# Nanobody mutations against a bacterial four helix bundle protein

The target is a four helix bundle protein from bacteria.

Target sequence: MDHKTLTTWTTAMELTRSIYSITQTFPKQEQYGITRQARRAAVYVPSNIAEGCARKSDKELSHFIHIALGSLAELETLILISYDLGYIEQTTPTELKITRLRKLLLGLRK

Starting nanobody (VHH), numbered sequentially along the chain: QGQLVESGGGLVQPGGSLRLSCADAGDLFATSSMAWYRQAPGKERELVARIRASGPTNYADFVKGRFTISRDNAKSTLYLQMNSLKPEDTAMYYCARIESDEDGTQTFYWGQGTRVTVSA

The two are predicted to dock like this:
């Protein structure tokens, strides 16, 4: 299955780009803290979708989709922490993308 | 020449006070998060205080209760009350309007800055 044709994967790539853009304005002291953690969690989502799509079975696909869902939950938590710390001013644009992506991932896991 | 114009900087003795103002001529003040940043010579620009359009504030650790950020949406003006000033507070102080797009990307719009010098 070519992951580059999946709406789930392209949506994950868009979210990742947004996280890199958002975190560019985080304080320098977070460079190896929340900035790094948020970017890593964001990157893991499309990476695990792609890896699951490259596997031969639906069971293996479901496994990697489950890992992607975990990374997405971590990212959501880091965005909420960033809002509480005052690093971002709004969570709504990012939360909408996360919610849509979660639904798409759950659909693929079936 | 920007939309944001800072004022109120100057020379003060340690322990003194200053009140900075930032007038925003644009239409987006009341719906935007606003912030004060500072930059000392040879250092990077750093957050001093931020205030959301809805009211919540956030302060850098070095402020330690000495500064108070506030906004007057009717006058489109941001303020920073600076008390108990220290030589370490010497810097150029910048006003910023922070806007988020539909994707969550934040753009900073900066003023020209106002100089604060704290010296014995």
């Amino acid at each position: 299955m070519d992951h580059k044709t999946l709406t789930t994967w392209t949506t994950a790539m868009e979210l990742t780009r947004s996280i890199y853009s958002i975190t560019q304005t985080f304080p320098k002291q977070e460079q190896y803290g929340i900035t790094r953690q948020a970017r890593r969690a964001a990157v893991y989502v499309p990476s695990n979708i792609a890896e699951g799509c490259a596997r031969k079975s639906d069971k293996e696909l479901s496994h990697f989709i489950h890992i992607a869902l975990g990374s997405l939950a971590e990212l959501e938590t880091l965005i909420l922490i960033s809002y509480d710390l005052g690093y971002i001013e709004q969570t709504t644009p990012t939360e909408l993308k996360i919610t849509r992506l979660r639904k798409l991932l759950l659909g693929l896991r079936k | 020449q920007g939309q944001l114009v800072e004022s109120g900087g100057g020379l003060v003795q340690p322990g003194g006070s200053l009140r900075l103002s930032c007038a925003d001529a644009g239409d987006l003040f009341a719906t935007s998060s606003m912030a004060w940043y500072r930059q000392a010579p040879g250092k990077e620009r750093e957050l001093v205080a931020r205030i959301r359009a809805s009211g919540p504030t956030n302060y850098a650790d070095f402020v330690k209760g000495r500064f108070t950020i506030s906004r007057d949406n009717a006058k489109s003006t941001l303020y920073l009350q600076m008390n108990s000033l220290k030589p370490e507070d010497t810097a150029m102080y910048y006003c910023a309007r922070i806007e988020s797009d539909e994707d969550g990307t934040q753009t900073f719009y900066w003023g020209q800055g106002t100089r604060v010098t704290v010296s014995a």

All structures and binding outcomes here are computed predictions, with no affinity measurements behind them.

## 1. Asn58→Phe

Asn58→Phe, in CDR2, is computed to be favorable. Asparagine hydrogen-bonds to the backbone of target Leu85, whereas phenylalanine rests against target Leu85 and Gly86, where a helix gives way to a loop. Covering this surface with a ring plausibly outweighs losing both the hydrogen bond and the packing of binder Arg50 against target Glu89. This mutant becomes the current lead.

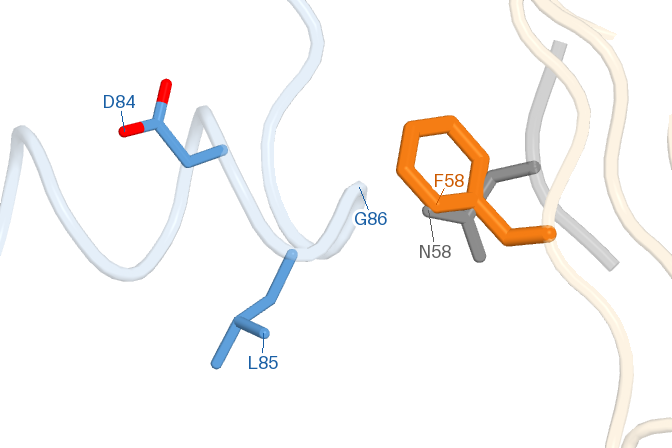
Asn58→Phe beside target Asp84, Leu85 and Gly86, with the old side chain gray, the new one orange and target residues blue. The close-ups each come from a single predicted structure, whose polar contacts are dashed; the text counts only contacts that most of the models share.

## 2. Arg52→Ile and Asp103→Ile

With Arg52→Ile in CDR2 and Asp103→Ile in CDR3, predicted binding is much weaker. Arg52 hydrogen-bonds to the backbone of target Tyr83 and Ile88 and forms a salt bridge with target Glu89, while Asp103 pairs with target Lys97. Isoleucine can make none of these polar interactions. The mutant cannot be placed reliably on the target, and either mutation could be responsible.

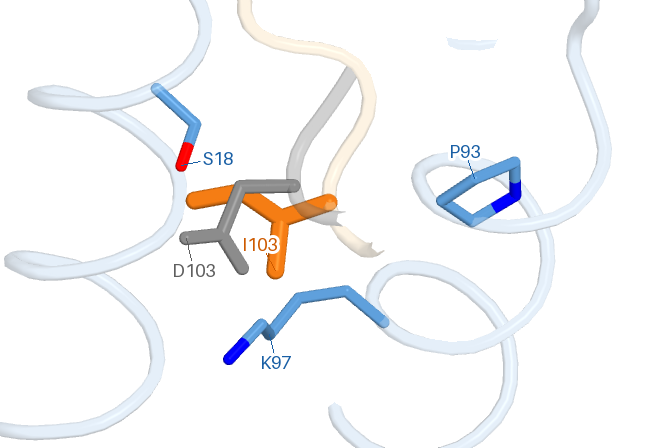
Asp103→Ile with target Ser18, Pro93 and Lys97.

## 3. Arg50→Ala

The CDR2 mutation Arg50→Ala is strongly disfavored by the calculation. Arginine donates a hydrogen bond to the backbone of target Gly86, which alanine's methyl group cannot do. Losing this contact with nothing gained in exchange may be the cost, though the mutant's structure is too uncertain to tell.

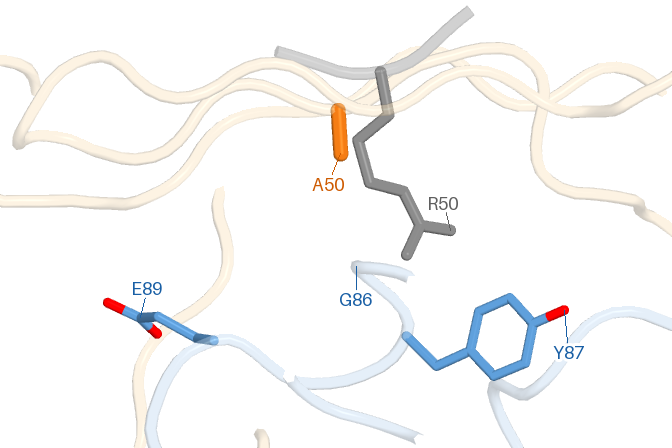
Arg50→Ala near target Gly86, Tyr87 and Glu89.

## 4. Arg50→Tyr and Phe108→Gly

Predicted binding is greatly reduced by Arg50→Tyr together with the CDR3 mutation Phe108→Gly. In the current lead, Arg50 reaches the backbone of target Gly86, and Phe108 lies against target Thr25. Tyrosine substitutes a rigid ring for a flexible cation, and glycine removes a side chain altogether. No dependable complex emerges, and the two effects cannot be separated.

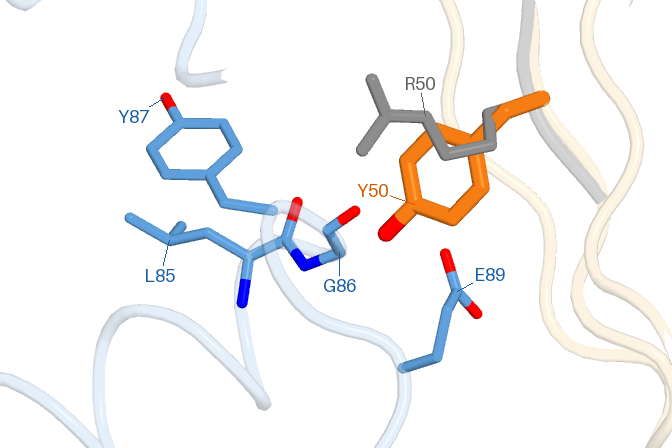
Arg50→Tyr, laid onto the earlier design's pose, with target Leu85, Gly86, Tyr87 and Glu89.

## 5. Glu102→Ser

After Glu102→Ser in CDR3, predicted binding is essentially unchanged. Both side chains only graze target Pro93, suggesting that the negative charge here contributes little. The mutation is not adopted in this round.

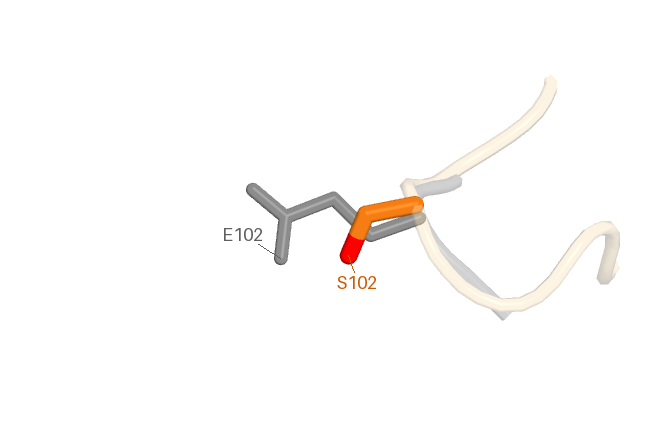
Glu102→Ser, with no target residue close enough to be drawn.

## 6. Phe58→Trp

Phe58→Trp is computed to be unfavorable. Phenylalanine covers target Leu85 and Gly86, but the tryptophan mutant has no well-defined placement. Its larger double ring may fit this helix end less well, so aromatic character alone seems insufficient.

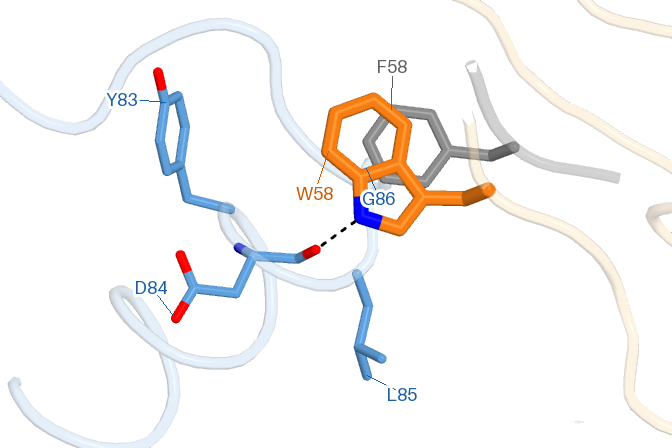
Phe58→Trp beside target Tyr83, Asp84, Leu85 and Gly86.

## 7. Gly104→Val

Gly104→Val, in CDR3, makes predicted binding much weaker. Glycine has only glancing contact with target Ile22 and Pro93, so lost contacts do not explain the result. The valine mutant is not reliably positioned; its branched side chain may lack room, or the loop may need a backbone shape that glycine allows.

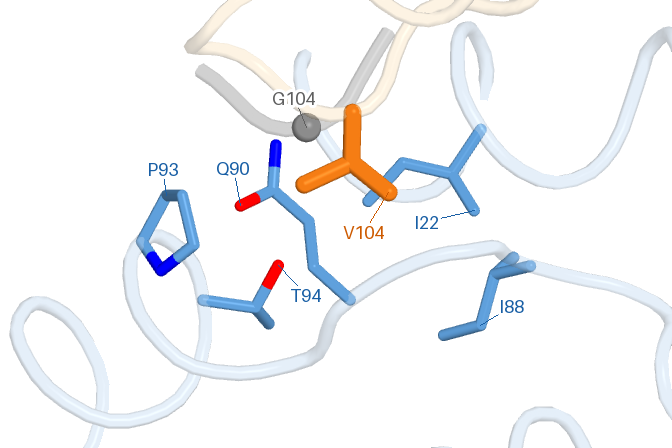
Gly104→Val among target Ile22, Ile88, Gln90, Pro93 and Thr94.

## 8. Gln106→Leu

The calculation strongly disfavors Gln106→Leu in CDR3. Glutamine hydrogen-bonds to target Thr25 and the backbone of target Tyr87 and Glu89, while leaning on target Ile88. Leucine offers similar bulk without the amide and yields no trustworthy complex. It probably leaves the target loop's polar backbone groups without a partner.

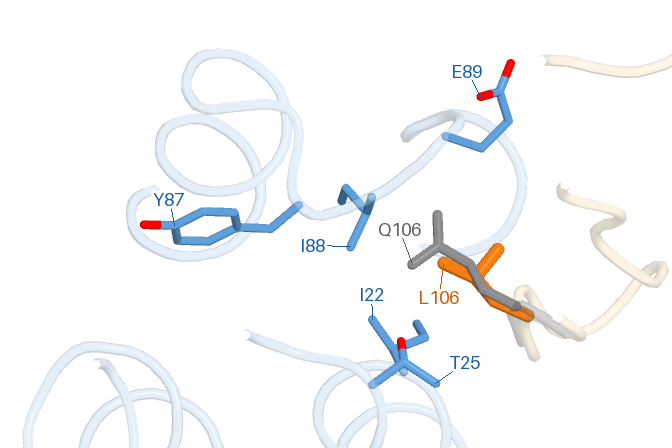
Gln106→Leu with target Ile22, Thr25, Tyr87, Ile88 and Glu89.

## 9. Ser100→Thr and Glu102→Ser

Predicted binding is improved by the CDR3 pair Ser100→Thr and Glu102→Ser. Threonine sits against target Gln90, as serine did, and Ser102 only brushes target Pro93 and Lys97. The binder's framework Glu44 loses its packing against target Lys28.

Because Glu102→Ser alone is neutral, the gain probably depends on threonine, whose extra methyl group may fill space or steady the loop. The contacts themselves show no clear cause. Both mutations enter the current lead.

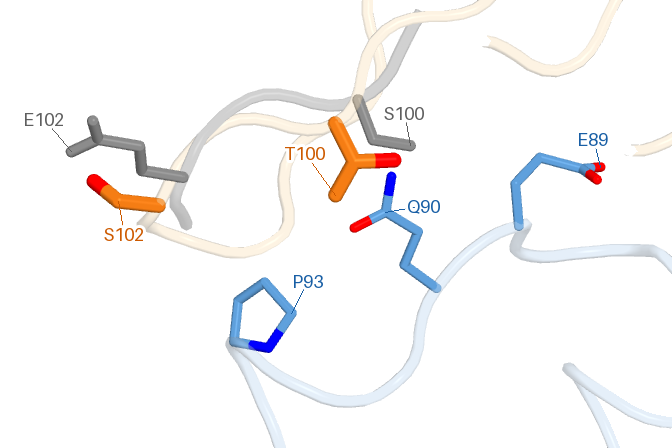
Ser100→Thr and Glu102→Ser near target Glu89, Gln90 and Pro93.

## 10. Thr100→Ser and Phe108→Val

Combining Thr100→Ser with Phe108→Val is computed to be highly unfavorable. Thr100 contacts target Gln90 and Phe108 contacts target Thr25; with both shortened, the binding geometry is uncertain. The reversion alone would recreate mutant 5, so the size of the loss points toward Phe108→Val. Valine may be too short to reach the target helix.

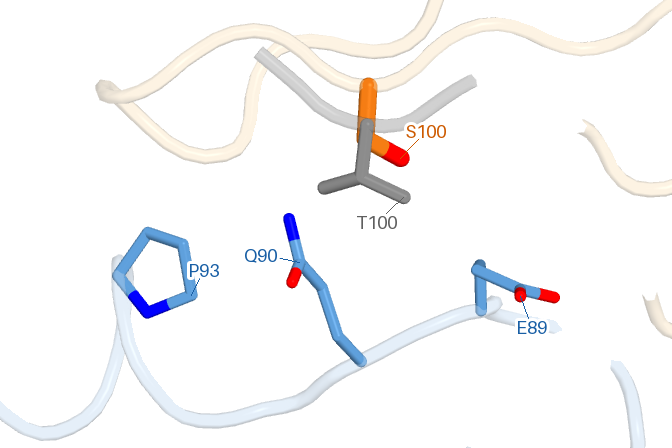
Thr100→Ser beside target Glu89, Gln90 and Pro93.

## 11. Arg52→Lys and Ser102→Asp

For Arg52→Lys with Ser102→Asp, predicted binding is sharply reduced. Lysine keeps the positive charge but lacks the broad guanidinium group that lets arginine engage target Glu89 and the backbone of target Tyr83 and Ile88 together. Ser102 is peripheral, making position 52 the likelier cause, although the mutant gives no reliable structure and neither change is isolated.

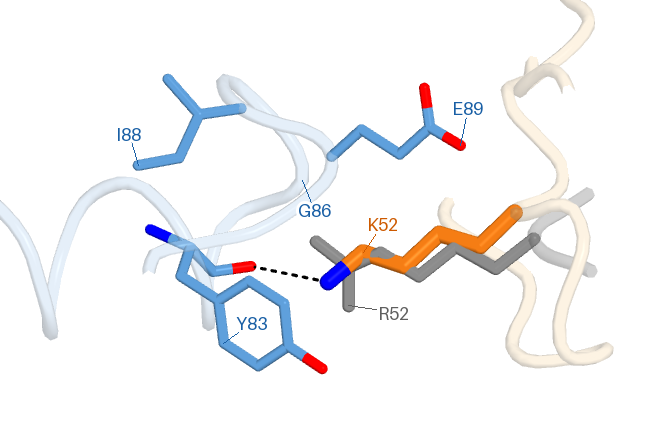
Arg52→Lys with target Tyr83, Gly86, Ile88 and Glu89.

## 12. Thr31→Tyr and Arg52→Ser

Thr31→Tyr in CDR1, paired with Arg52→Ser, is heavily disfavored by the calculation. Thr31 has no consistent target contact, whereas Arg52 links target Tyr83, Ile88 and Glu89. Serine is presumably too short to span them. The mutant's placement is unresolved, and a penalty from the bulky tyrosine remains possible.

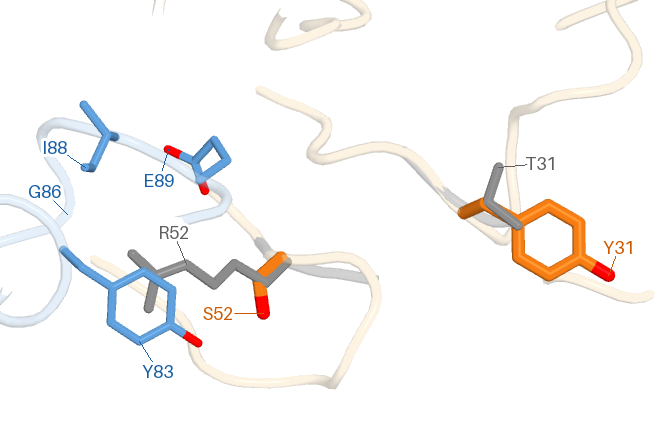
Arg52→Ser and Thr31→Tyr, laid onto the earlier design's pose, with target Tyr83, Gly86, Ile88 and Glu89.

## 13. Arg50→Tyr and Gly104→Phe

Predicted binding is far weaker with Arg50→Tyr and Gly104→Phe. In the current lead, Arg50 bonds to the backbone of target Gly86 and forms a salt bridge with target Glu89, while Gly104 skims target Ile22, Pro93 and Thr94. No convincing complex is found. A ring at 104 may crowd the target, consistent with the valine result, but tyrosine could also contribute.

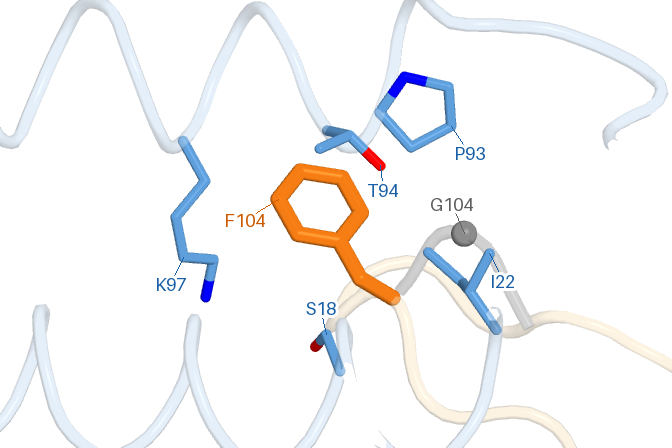
Gly104→Phe among target Ser18, Ile22, Pro93, Thr94 and Lys97.

## 14. Thr31→Ile and Ser33→Ala

The CDR1 mutations Thr31→Ile and Ser33→Ala are together computed to be very unfavorable. Ser33 touches and hydrogen-bonds to target Glu89, while Thr31 has no steady partner. The mutant cannot be oriented with confidence. An uncompensated loss of the serine hydroxyl could matter, as could an effect of isoleucine on loop shape.

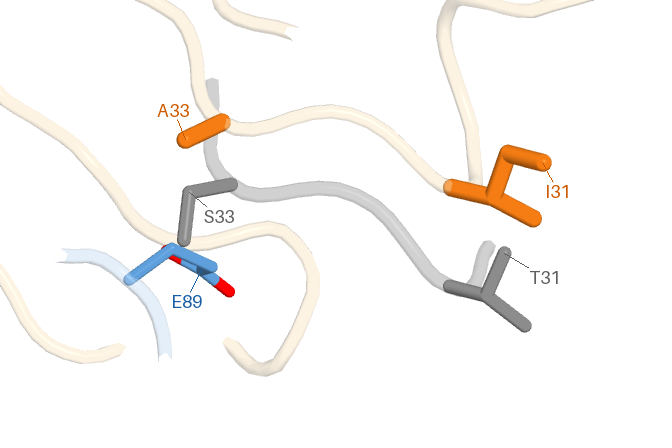
Thr31→Ile and Ser33→Ala with target Glu89.

## 15. Ser102→Leu and Gln106→Phe

Ser102→Leu plus Gln106→Phe greatly reduces predicted binding. Ser102 scarcely meets the target, but Gln106 hydrogen-bonds to target Thr25 and the backbone of target Tyr87 and Glu89. Phenylalanine cannot supply those bonds, and the modelled complex is unreliable. As in mutant 8, losing the amide is a likely cause, though here it is not isolated.

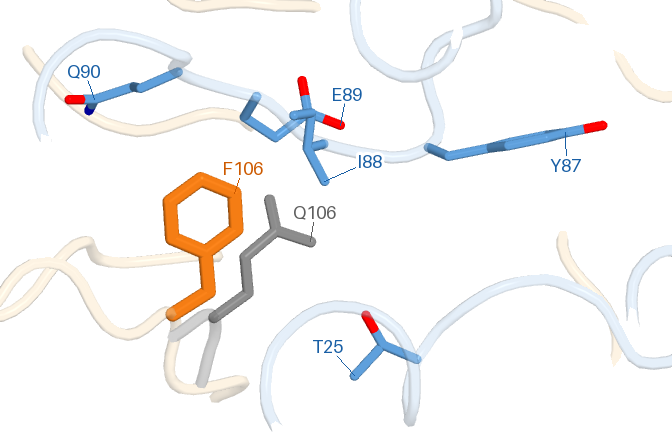
Gln106→Phe, laid onto the earlier design's pose, with target Thr25, Tyr87, Ile88, Glu89 and Gln90.

## 16. Arg52→Lys and Thr100→Ala

The mutant carrying Arg52→Lys and Thr100→Ala is strongly disfavored by the calculation. Lysine probably cannot reproduce arginine's network with target Tyr83, Ile88 and Glu89, and alanine offers target Gln90 less surface than threonine. No clear binding mode remains, and both changes may contribute.

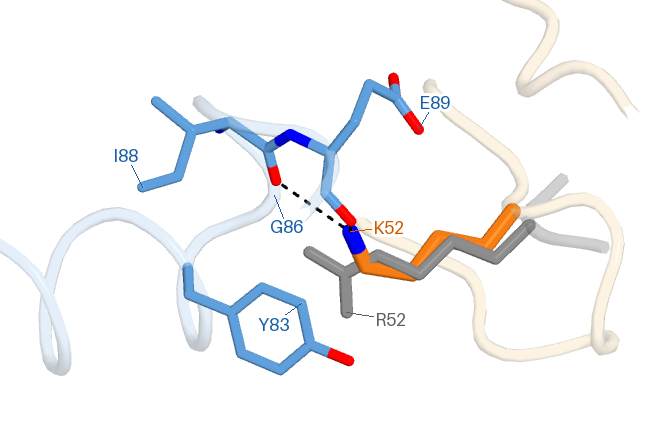
Arg52→Lys near target Tyr83, Gly86, Ile88 and Glu89.

## 17. Arg52→Gln and Asp101→Lys

When Arg52→Gln accompanies the CDR3 mutation Asp101→Lys, predicted binding is much weaker. Glutamine can donate hydrogen bonds but cannot replace the salt bridge to target Glu89. Asp101 only grazes target Pro93, although reversing its charge could disturb the loop. The mutant's contacts are uncertain, but the result fits a preference for arginine at 52.

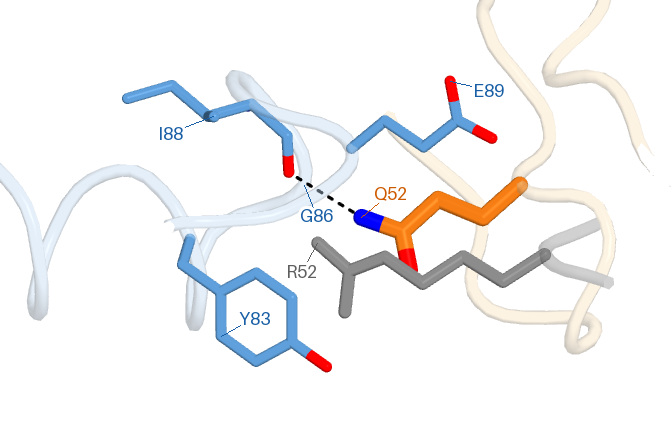
Arg52→Gln with target Tyr83, Gly86, Ile88 and Glu89.

## 18. Arg50→Ser and Thr105→Val

With Arg50→Ser in CDR2 and Thr105→Val in CDR3, predicted binding is stronger. Ser50 gives up arginine's hydrogen bond to target Gly86 and salt bridge to target Glu89, which it now only brushes. Valine replaces threonine's hydroxyl with a methyl group, trading a hydrogen bond to target Ser21 for packing against it. Elsewhere, binder Arg52 gains a hydrogen bond to target Tyr83, while binder Ser33 and Gln106 lose theirs to target Glu89 and Thr25, respectively.

A better nonpolar fit at 105, or more room for Arg52, may offset these losses, but neither mutation is tested alone. Both are carried into the current lead.

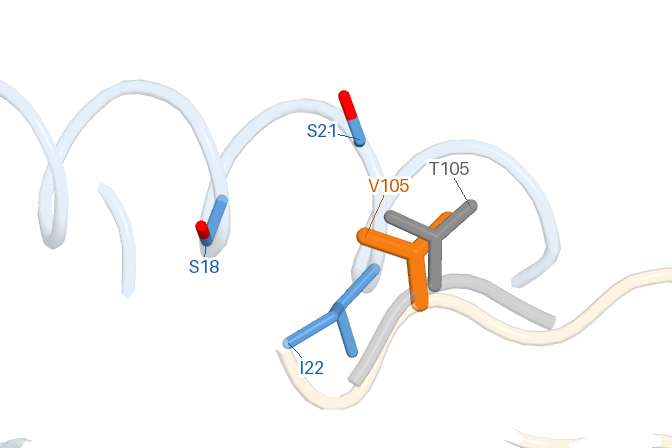
Thr105→Val beside target Ser18, Ser21 and Ile22.

## 19. Thr100→Phe

Thr100→Phe is computed to be highly unfavorable. Threonine fits against target Gln90, whereas the phenylalanine mutant has no dependable placement. A site that accepts serine and threonine may be too tight for an aromatic ring.

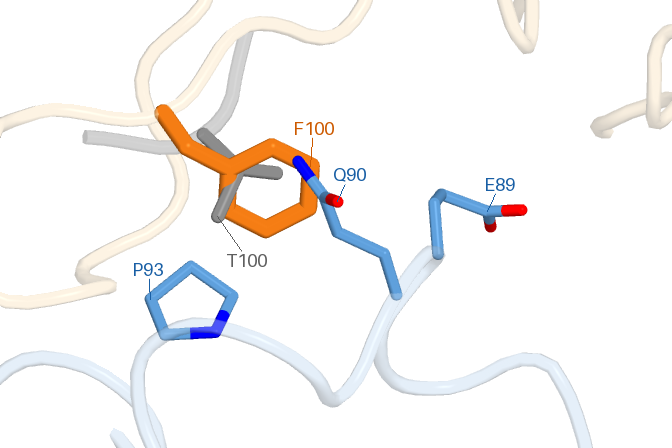
Thr100→Phe near target Glu89, Gln90 and Pro93.

## Final design and the target's preferences

The best design is mutant 18, carrying Arg50→Ser, Asn58→Phe, Ser100→Thr, Glu102→Ser and Thr105→Val. Its predicted binding is much stronger than that of the starting nanobody, and its interface is modelled with moderate confidence.

Final sequence: QGQLVESGGGLVQPGGSLRLSCADAGDLFATSSMAWYRQAPGKERELVASIRASGPTFYADFVKGRFTISRDNAKSTLYLQMNSLKPEDTAMYYCARIETDSDGVQTFYWGQGTRVTVSA

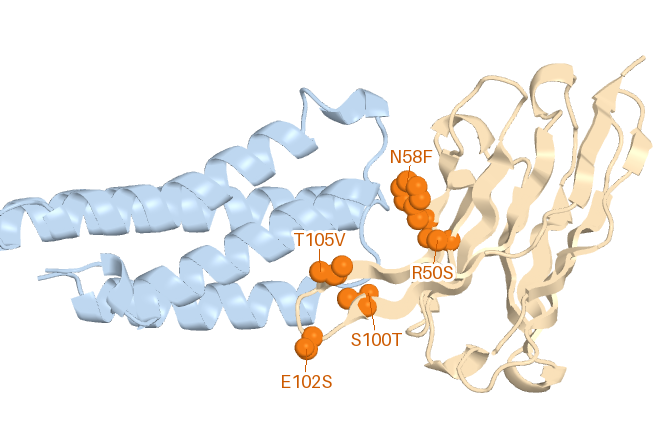
The whole final complex, with the target pale blue, the binder pale orange and side chains that differ from the start as orange spheres.

The predictions favor a binder that meets the target's Tyr83–Glu89 stretch with polar side chains able to satisfy its backbone. Binder Arg52 does so while pairing with target Glu89, and binder Gln106 adds further backbone hydrogen bonds. Every mutant replacing either is disfavored, although Arg52 is never changed alone.

Around this center, the predictions favor closely sized packing groups: binder Phe58 on target Leu85 and Gly86, binder Thr100 on target Gln90, and binder Phe108 on target Thr25. Binder Val105, against target Ser21, is favored in combination with Ser50. Arginine at 50 is therefore replaceable in that setting, even though alanine alone fares poorly. Binder Ser33 and Ile98 flank target Glu89, and binder Asp103 pairs with target Lys97, but their individual contributions are untested. Binder position 102 accepts either glutamate or serine.

In the binder, the calculations argue against replacing Arg52, even with lysine, and against hydrophobic residues at 106, bulk in place of Gly104, phenylalanine at 100, tryptophan at 58 and, probably, small residues at 108.